Substitutions in an antibody Fv against lipoprotein YedD

One arginine stands out on a strand of YedD, a lipoprotein of the Enterobacteriaceae: in the starting design, the antibody's heavy-chain loops converge on it. Every structure and binding change described here is a computational prediction, and none has been measured.

Target sequence: MMKKLAIAGALMLLAGCAEVENYNKCCKNPRTRLAGRYWQTKGPQRALVSPEAIGSLIVTKEGDTLDCRQWQRVIALPGKLTLMSDSLTNVTVKRELYEIERDGNTIEYDGMTMERVARPTAECAAALEKAPLPTPLP

Starting design: VH: QVQLVQSGAEVKKPGASVKVSCKASGYTDTDYFLSWVRQAPGQGLEWMGWIIPGKGNTNYAQKLQGRVTMTTDTSTSTAYMELRSLRSDDTAVYYCARAPPFYLFLLLLWGRGTLVTVSS VL: DIQMTQSPSSVSASVGDRVTITCRASQGIYSDLAWYQQKPGKAPKLLIYAASRLQSGVPSRFSGSGSGTDFTLTISSLQPEDFATYYCQQGYSASLTFGGGTKVEIK

A model of the two together, with the target as the first chain:
């Protein structure tokens, strides 16, 4: 995708972008499709430890992420939204690589189907407040 | 603190292979990105690829795909970069560099470099 | 790959001068940009990360600015020890790329 430099062909594949300039603004930057949004599982997911567990991916406008999974406890893992070869990927601070595929208001993420939501769960919002902010290096 | 200690300079002929090592000394863990970066004489920096030592995942520069292999031996905290089918334009100083936890593709710690000379 | 265009390729300046180096990305990279200093015979050294954050131990005369595609490294008052080559590097894509470098020469 990014590595291919497919100028003319990209215009045909990206219906809804009016001009090459508009294509470069609206469609070339993968982060604009996910950034500043909240994603959350709806219903049971086989990838989670329980049918009642909830998986969430919080993506800031700057592309920082929080992979937040909750069942009996909350496990939240910071990361960064990254362009990886031809795919958009969440790379966690533990160097786990989770490819993200978006289809409208849903994404596929680590075997989970997530829908766009207006707000994170209270538990994940609290975890986001505690997440390490970018700090000065040692 | 952690230091990255690289193997010594090498002289190779075209068509040969070279394998450069990069050992992390001191306390370390395996959950970090380790990049290899080279610099031809008088030229700029060229990223070659990275590896996640504990996980084994790699990502190579497109220009080098098929010629480069990056591996690790976590028991010795050593990473290796092998470049095959050497050409004279592969003459360069080869660096290993390590990212910190929260800036995933930032090159914070650098080895001192390994000169590889490829000549007829 | 994301191309990083760095300018100028070299600059000659006097001690005390303000030096400005620019870096332009071929697409938006937010603030995922680092600046490195390299002296002859040495490995690069991190100066600025996240576009504008100063690395520990780096003198405050160094500063970085910008976001999106256009970035600037500024040395507010050039010192003799600032003779070096400077590189920008994007970390937005996992296929890292560097700018071509700017050699700063002190008259």
């Amino acid at each position: 995708m990014m590595k291919k430099l497919a100028i003319a062909g990209a215009l045909m594949l990206l219906a809804g972008c009016a001009e090459v300039e508009n294509y470069n603004k609206c469609c070339k930057n993968p982060r604009t499709r996910l950034a500043g949004r909240y994603w959350q599982t709806k219903g049971p997911q086989r990838a989670l430890v329980s049918p009642e567990a909830i998986g969430s991916l919080i993506v800031t406008k700057e592309g920082d992420t929080l992979d937040c999974r909750q069942w009996q406890r909350v496990i939240a893992l910071p990361g960064k939204l990254t362009l990886m070869s031809d795919s958009l990927t969440n790379v966690t601070v533990k160097r786990e690589l989770y490819e993200i595929e978006r289809d409208g208001n849903t994404i596929e993420y680590d075997g989970m189907t997530m829908e766009r939501v207006a707000r994170p769960t209270a538990e994940c919002a609290a975890a986001l407040e505690k997440a390490p902010l970018p700090t000065p290096l040692p | 603190q952690v230091q990255l200690v690289q193997s010594g300079a090498e002289v190779k002929k075209p068509g040969a292979s070279v394998k450069v090592s990069c050992k992390a000394s001191g306390y370390t863990d395996t959950d970090y990105f380790l990049s290899w970066v080279r610099q031809a004489p008088g030229q700029g920096l060229e990223w070659m690829g990275w590896i996640i030592p504990g996980k084994g995942n790699t990502n190579y520069a497109q220009k080098l795909q098929g010629r480069v292999t990056m591996t690790t031996d976590t028991s010795t905290s050593t990473a290796y970069m092998e470049l095959r089918s050497l050409r004279s334009d592969d003459t360069a100083v080869y660096y290993c560099a390590r990212a910190p936890p929260f800036y995933l593709f930032l090159l914070l710690l650098w080895g001192r470099g390994t000169l590889v000379t490829v000549s007829s | 790959d994301i191309q990083m265009t760095q300018s100028p390729s070299s600059v000659s300046a006097s001690v005390g001068d303000r030096v400005t180096i620019t870096c332009r990305a071929s697409q938006g990279i937010y603030s995922d940009l680092a600046w490195y200093q390299q002296k002859p015979g040495k490995a690069p050294k991190l100066l600025i990360y996240a576009a504008s954050r100063l690395q520990s131990g780096v003198p405050s005369r160094f500063s970085g600015s910008g976001s999106g595609t256009d970035f600037t490294l500024t040395i507010s008052s050039l010192q003799p020890e600032d003779f070096a080559t400077y590189y920008c590097q994007q970390g937005y894509s996992a296929s890292l790329t560097f700018g071509g470098g700017t050699k700063v020469e002190i008259k």

HC and LC mark the binder's heavy and light chains, each numbered sequentially, and unprefixed residues belong to the target. The arginine is R95. Elsewhere, LC D32 forms salt bridges with R31 and K80, CDR-L3 pairs with the backbone of L83, and CDR-H3 reaches the target's proline-rich tail around L137. Each candidate is built from, and compared with, the best design so far.

Problem: Is tighter or looser binding predicted after LC R53H/S93R?

Solution: Looser. LC R53 grazed the tail, and LC S93 hydrogen-bonded to the backbone of L83. An arginine may be too bulky beside that strand, but the candidate cannot be placed reliably on the target, so the cause stays open.

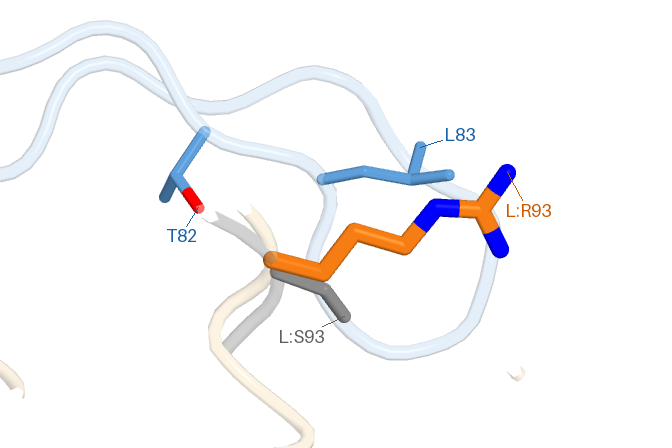
LC S93R is shown near T82 and L83, with the old side chain gray, the new one orange and target residues blue. The close-ups each come from a single predicted structure, whose polar contacts are dashed; the text goes by what most predictions agree on, which may be fewer bonds.

Problem: What happens to modelled affinity when LC R53K is introduced?

Solution: It holds roughly steady. The CDR-L2 arginine skimmed P134, T135 and P136, while lysine keeps the charge and skims only P134. These glancing contacts seem to matter little, and the starting design stays.

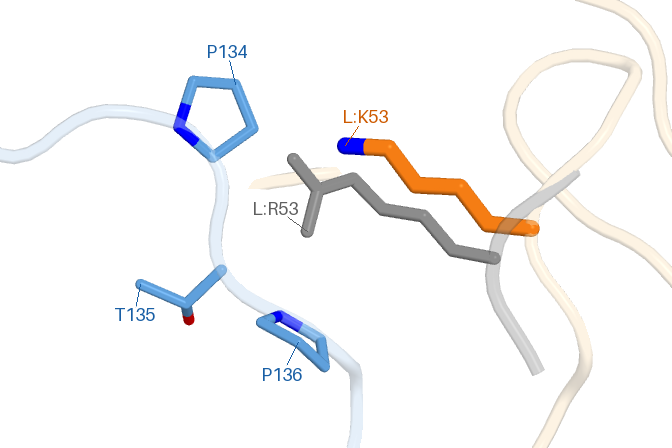
LC R53K is shown with target P134, T135 and P136.

Problem: How does LC G28Q affect computed binding strength?

Solution: It increases, and the substitution is kept. The CDR-L1 glycine offered N29 a backbone hydrogen bond, whereas glutamine lays a side chain against it. That added surface may help, though CDR-H3 also adjusts: HC F102 gains P78 and HC L104 loses R95.

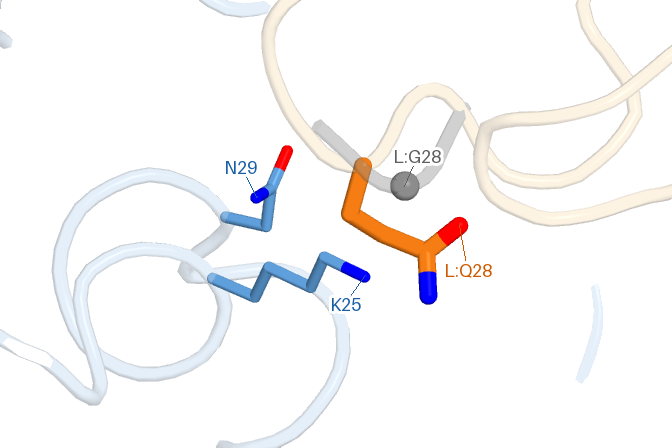
LC G28Q is shown with target K25 and N29.

Problem: Is HC L104P with LC R53K likely to strengthen binding?

Solution: Yes, the predicted gain is large, and both substitutions are carried forward. In CDR-H3, HC L104 rested on V91, and proline meets both V91 and K80. HC F102 gains P134, while HC D31 trades its backbone bond to R95 for contact with K94.

LC K53 again only brushes P134 and was neutral alone, so the proline probably deserves the credit. Its ring restricts the backbone and may hold the loop in a shape that fits these strands.

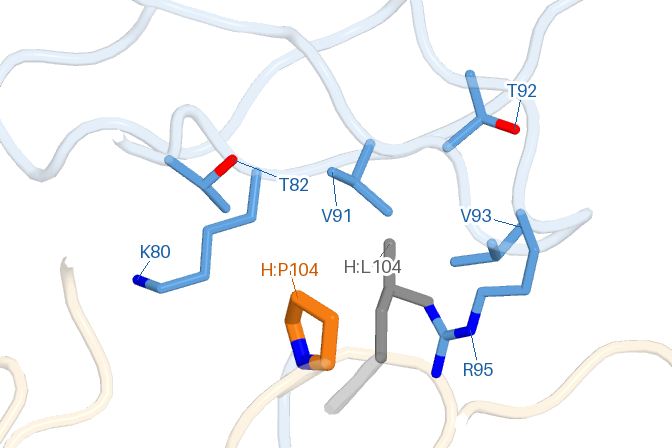
HC L104P is shown with target residues including K80, V91 and R95.

Problem: What is the predicted verdict on HC D31E/P100K/Y103F: tighter, looser or the same?

Solution: Much looser, so the candidate is dropped. HC P100 made a backbone hydrogen bond to R95, and lysine finds no lasting partner. HC E31 bonds to R95 through its backbone in place of touching K94, and HC F103 retains P134. Losing proline's rigidity while adding positive charge near R95 is a plausible cause, though it is not isolated.

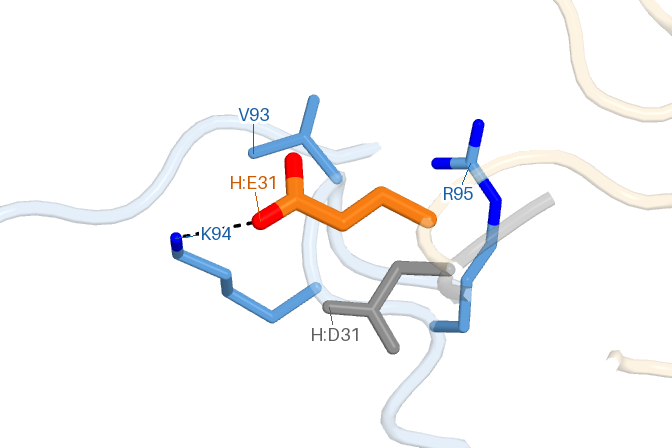
HC D31E is shown with target V93, K94 and R95.

Problem: Should we expect tighter or looser binding after HC Y32L/I52F/P100A?

Solution: Far looser, and nothing is kept. HC I52 in CDR-H2 lay against R95 and L97, but phenylalanine retains only R95. HC K55 also loses R95, and HC D31 loses K94. HC L32 remains marginal to R95, and HC A100 preserves the backbone bond to it. Together, the changes seem to disturb the fit around this arginine.

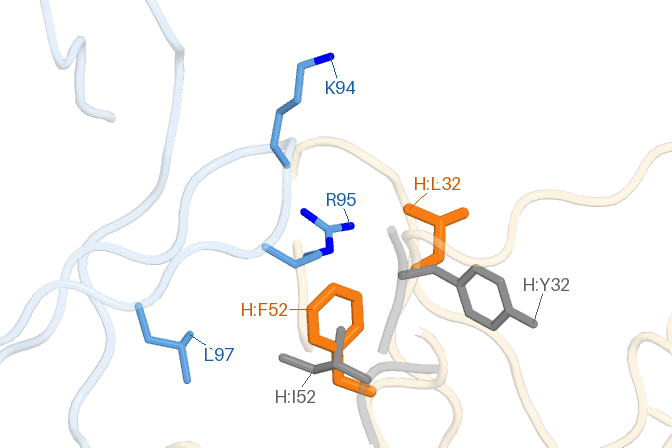
HC Y32L/I52F is shown with target K94, R95 and L97.

Problem: Where does predicted affinity go with HC Y32H/K55R and LC Y92N?

Solution: It falls, and the best design so far stands. In CDR-L3, LC Y92 leaned on R31 and L83. Asparagine keeps the backbone pairing with L83 and bonds to N29, but gives up that packing, and LC S93 loses L83. HC R55 adds a bond to the R95 backbone, while HC H32 stays peripheral. The new polar contacts may fail to repay the loss of the aromatic ring.

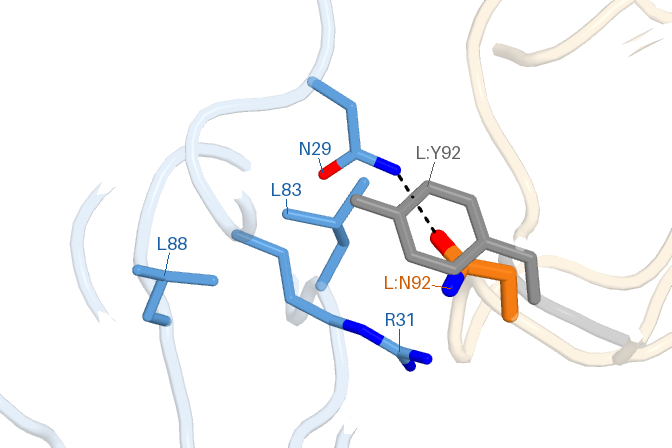
LC Y92N is shown with target N29, R31, L83 and L88.

Problem: What is the impact of HC F102Y/Y103S with LC Q28G on modelled binding strength?

Solution: It decreases, so these are set aside. HC Y102 keeps most of the phenylalanine's hydrophobic neighbours but loses L133. HC S103 hardly reaches P134, where the tyrosine sat. LC Q28 had no stable contact by now, yet removing it undoes an earlier gain. Thinner packing on the tail and that reversal could both contribute.

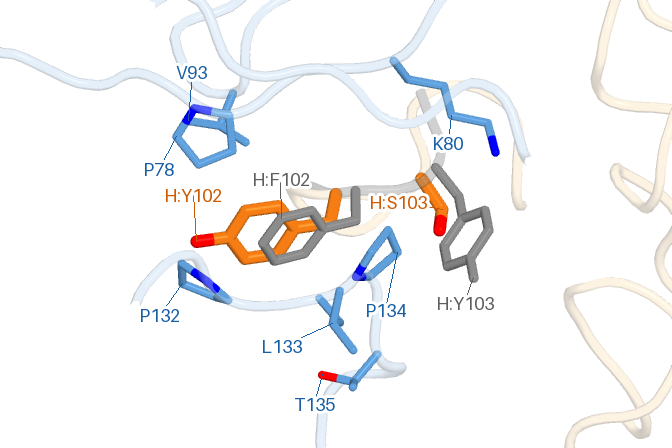
HC F102Y/Y103S is shown with target residues including P78, V93, L133 and P134.

Problem: Is stronger binding likely from HC Y103N with LC Q28G?

Solution: No, binding is predicted to weaken greatly, and the pair is discarded. HC N103 leaves P134 and only brushes K80, while LC G28 recovers its backbone bond to N29. Aromatic rings stack well on proline, which a small amide cannot match. That may explain the loss, but the glycine is again a confounder.

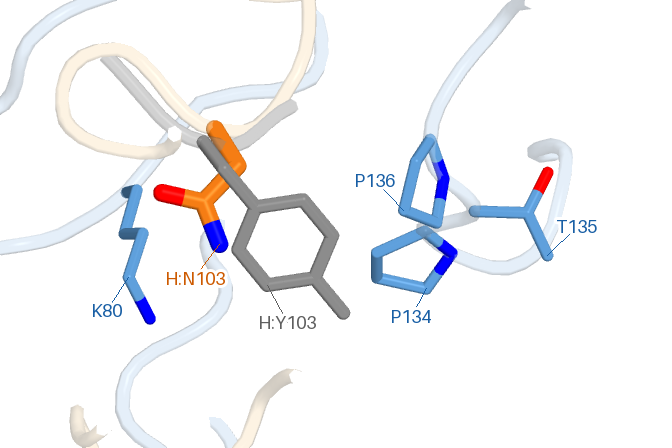
HC Y103N is shown with target K80, P134, T135 and P136.

Problem: For HC F102S with LC Y30R/S93T, is computed binding tighter, looser or unchanged?

Solution: Much looser, and none is retained. HC F102 covered P78, V93 and the tail from P132 to P134, LC Y30 held R31, and LC S93 touched L83. No trustworthy pose emerges, so the new contacts are unknown. Removing both rings and bringing positive charge toward R31 are possible causes.

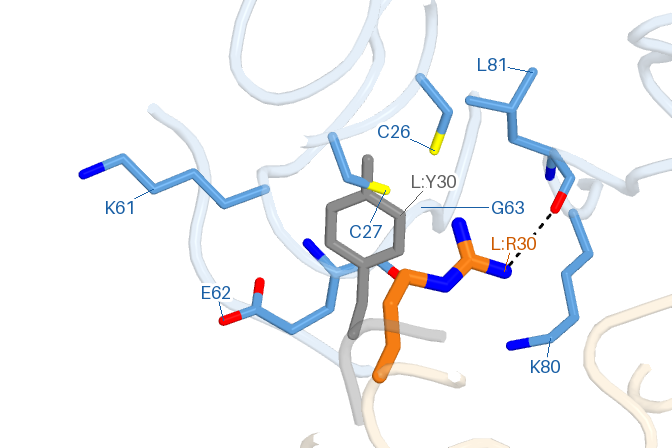
LC Y30R is shown with target residues including C27, E62 and K80.

Problem: Does predicted binding tighten or loosen after HC I52W/A99Q?

Solution: It loosens sharply, and the candidate is rejected. Tryptophan still meets R95 and L97, and HC Q99 just reaches R95, where alanine made no regular contact. However, HC K55 loses R95, HC F102 loses P134 and HC P104 loses K80. The extra bulk may push neighbouring loops out of place.

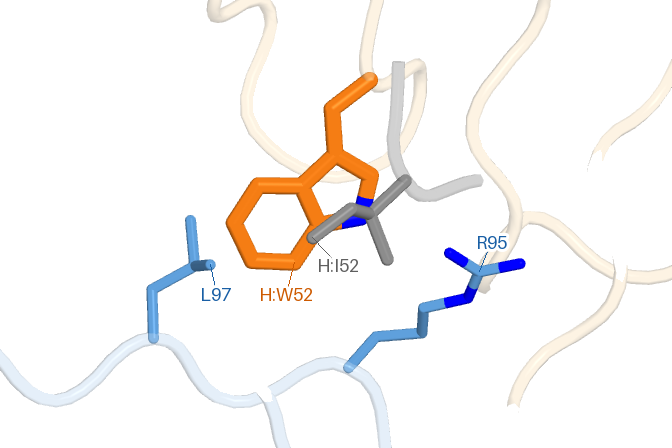
HC I52W is shown with target R95 and L97.

Problem: What happens to expected affinity when HC F102Q and LC S56I/G91Y are introduced?

Solution: It rises, making this the best design so far. HC Q102 leaves the phenylalanine's patch around P78 and V93, lies along T135 and L137, and hydrogen-bonds to the backbone of P136. A proline-rich stretch offers backbone carbonyls, which suit a long side chain with an amide donor.

LC I56 gains a faint contact with L137 and P138, and HC F105 picks up M84. LC Y91, like the glycine before it, has no persistent target contact, though it could act indirectly. The credit cannot be divided among the substitutions.

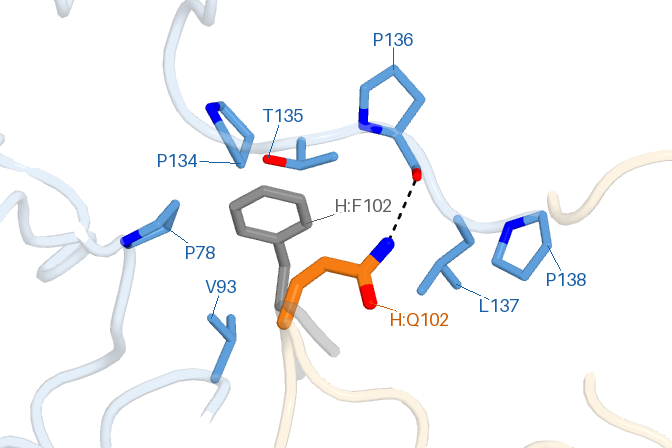
HC F102Q is shown with target P78, V93 and P134 through P138.

Problem: What does HC P53A do to computed binding strength?

Solution: It is essentially unaffected, so the proline stays. Neither residue engages the target from this CDR-H2 position. HC I52 regains L97 and HC P101 meets R95, without evident benefit.

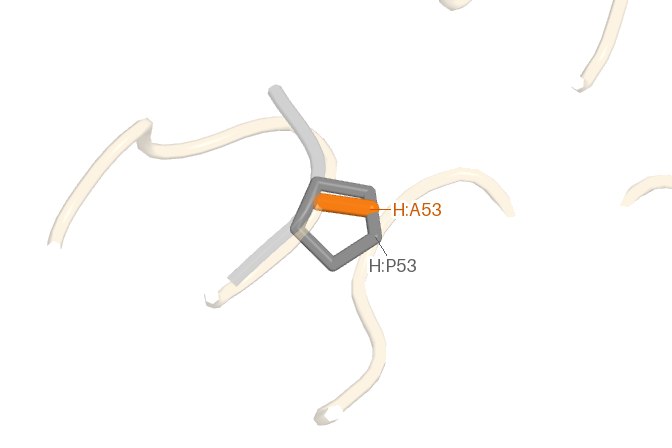
HC P53A is shown with no target residue close enough to draw.

Problem: Is HC L108V with LC Y49W/S93L likely to improve binding?

Solution: No, a large loss is predicted, and the candidate is dropped. The binder shifts on the target. Framework residue LC Y49 sat against L137, whereas tryptophan moves to T135 and P136. LC L93 meets P30 instead of L83, and HC V108 keeps P138. HC Q102 loses both L137 and its bond to P136. The larger light-chain residues may be dislodging the binder from its grip on the tail.

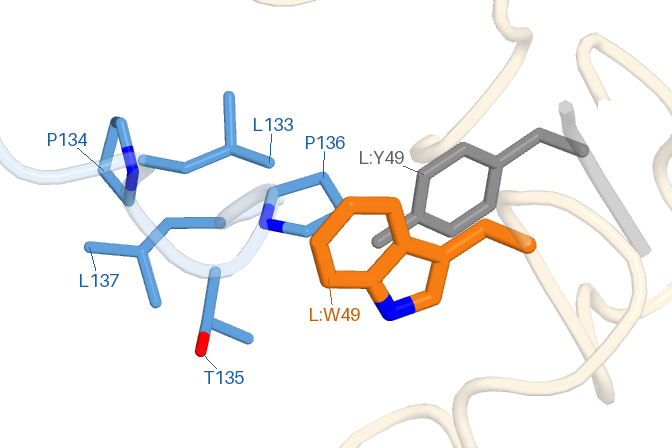
LC Y49W is shown with target L133 through L137.

Problem: What verdict is predicted for HC I52V with LC Y92L: tighter, looser or the same?

Solution: Looser, so neither is kept. HC V52 still contacts R95. LC L92 preserves the backbone pairing with L83 but loses the tyrosine's packing against R31, L83 and L88, and HC Q102 slips off L137. The echo of LC Y92N suggests that the ring matters, although neither substitution is tested alone.

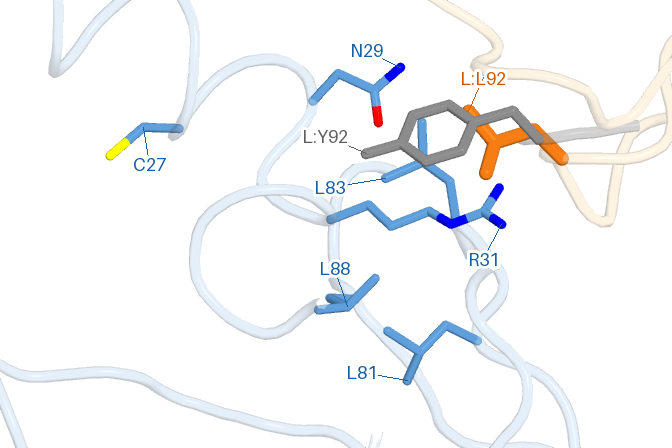
LC Y92L is shown with target residues including R31, L83 and L88.

The best design overall carries HC F102Q/L104P and LC G28Q/R53K/S56I/G91Y. It is predicted to bind far better than the start, and its interface is modelled with confidence.

Final design: VH: QVQLVQSGAEVKKPGASVKVSCKASGYTDTDYFLSWVRQAPGQGLEWMGWIIPGKGNTNYAQKLQGRVTMTTDTSTSTAYMELRSLRSDDTAVYYCARAPPQYPFLLLLWGRGTLVTVSS VL: DIQMTQSPSSVSASVGDRVTITCRASQQIYSDLAWYQQKPGKAPKLLIYAASKLQIGVPSRFSGSGSGTDFTLTISSLQPEDFATYYCQQYYSASLTFGGGTKVEIK

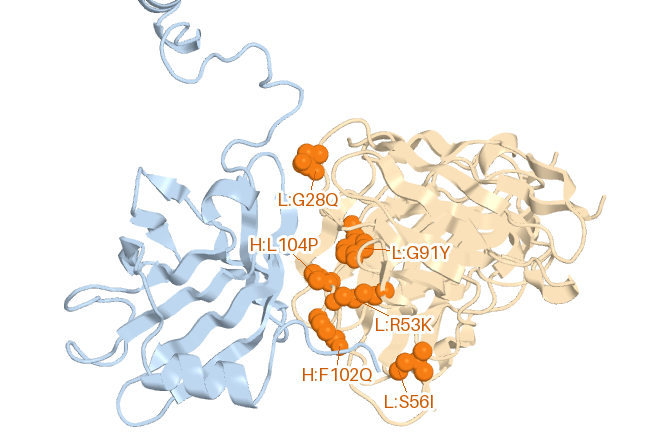
The final complex is shown with the target pale blue, the binder pale orange and side chains that differ from the start as orange spheres.

The predictions favor a binder that spans the target's strands and its tail. The clearest gains come from a compact, rigid HC P104 against K80 and V91, and from glutamine over glycine at LC 28. Around R95, they favor keeping aromatic HC Y32 and HC F33, medium-sized HC I52 and the nearby HC P100. Along the tail, the preferred combination has a hydrogen-bonding HC Q102, with the rings of HC Y103 and LC Y49 against L137. Near R31 and L83, it has aromatic LC Y30 and LC Y92, acidic LC D32 and a small LC S93 amid the backbone pairing.

The warnings are less certain because they come from combined substitutions. The predictions disfavor added bulk at HC 52, LC 49 or LC 93, positive charge at HC 100 or LC 30, and loss of the rings at HC 103 and LC 92.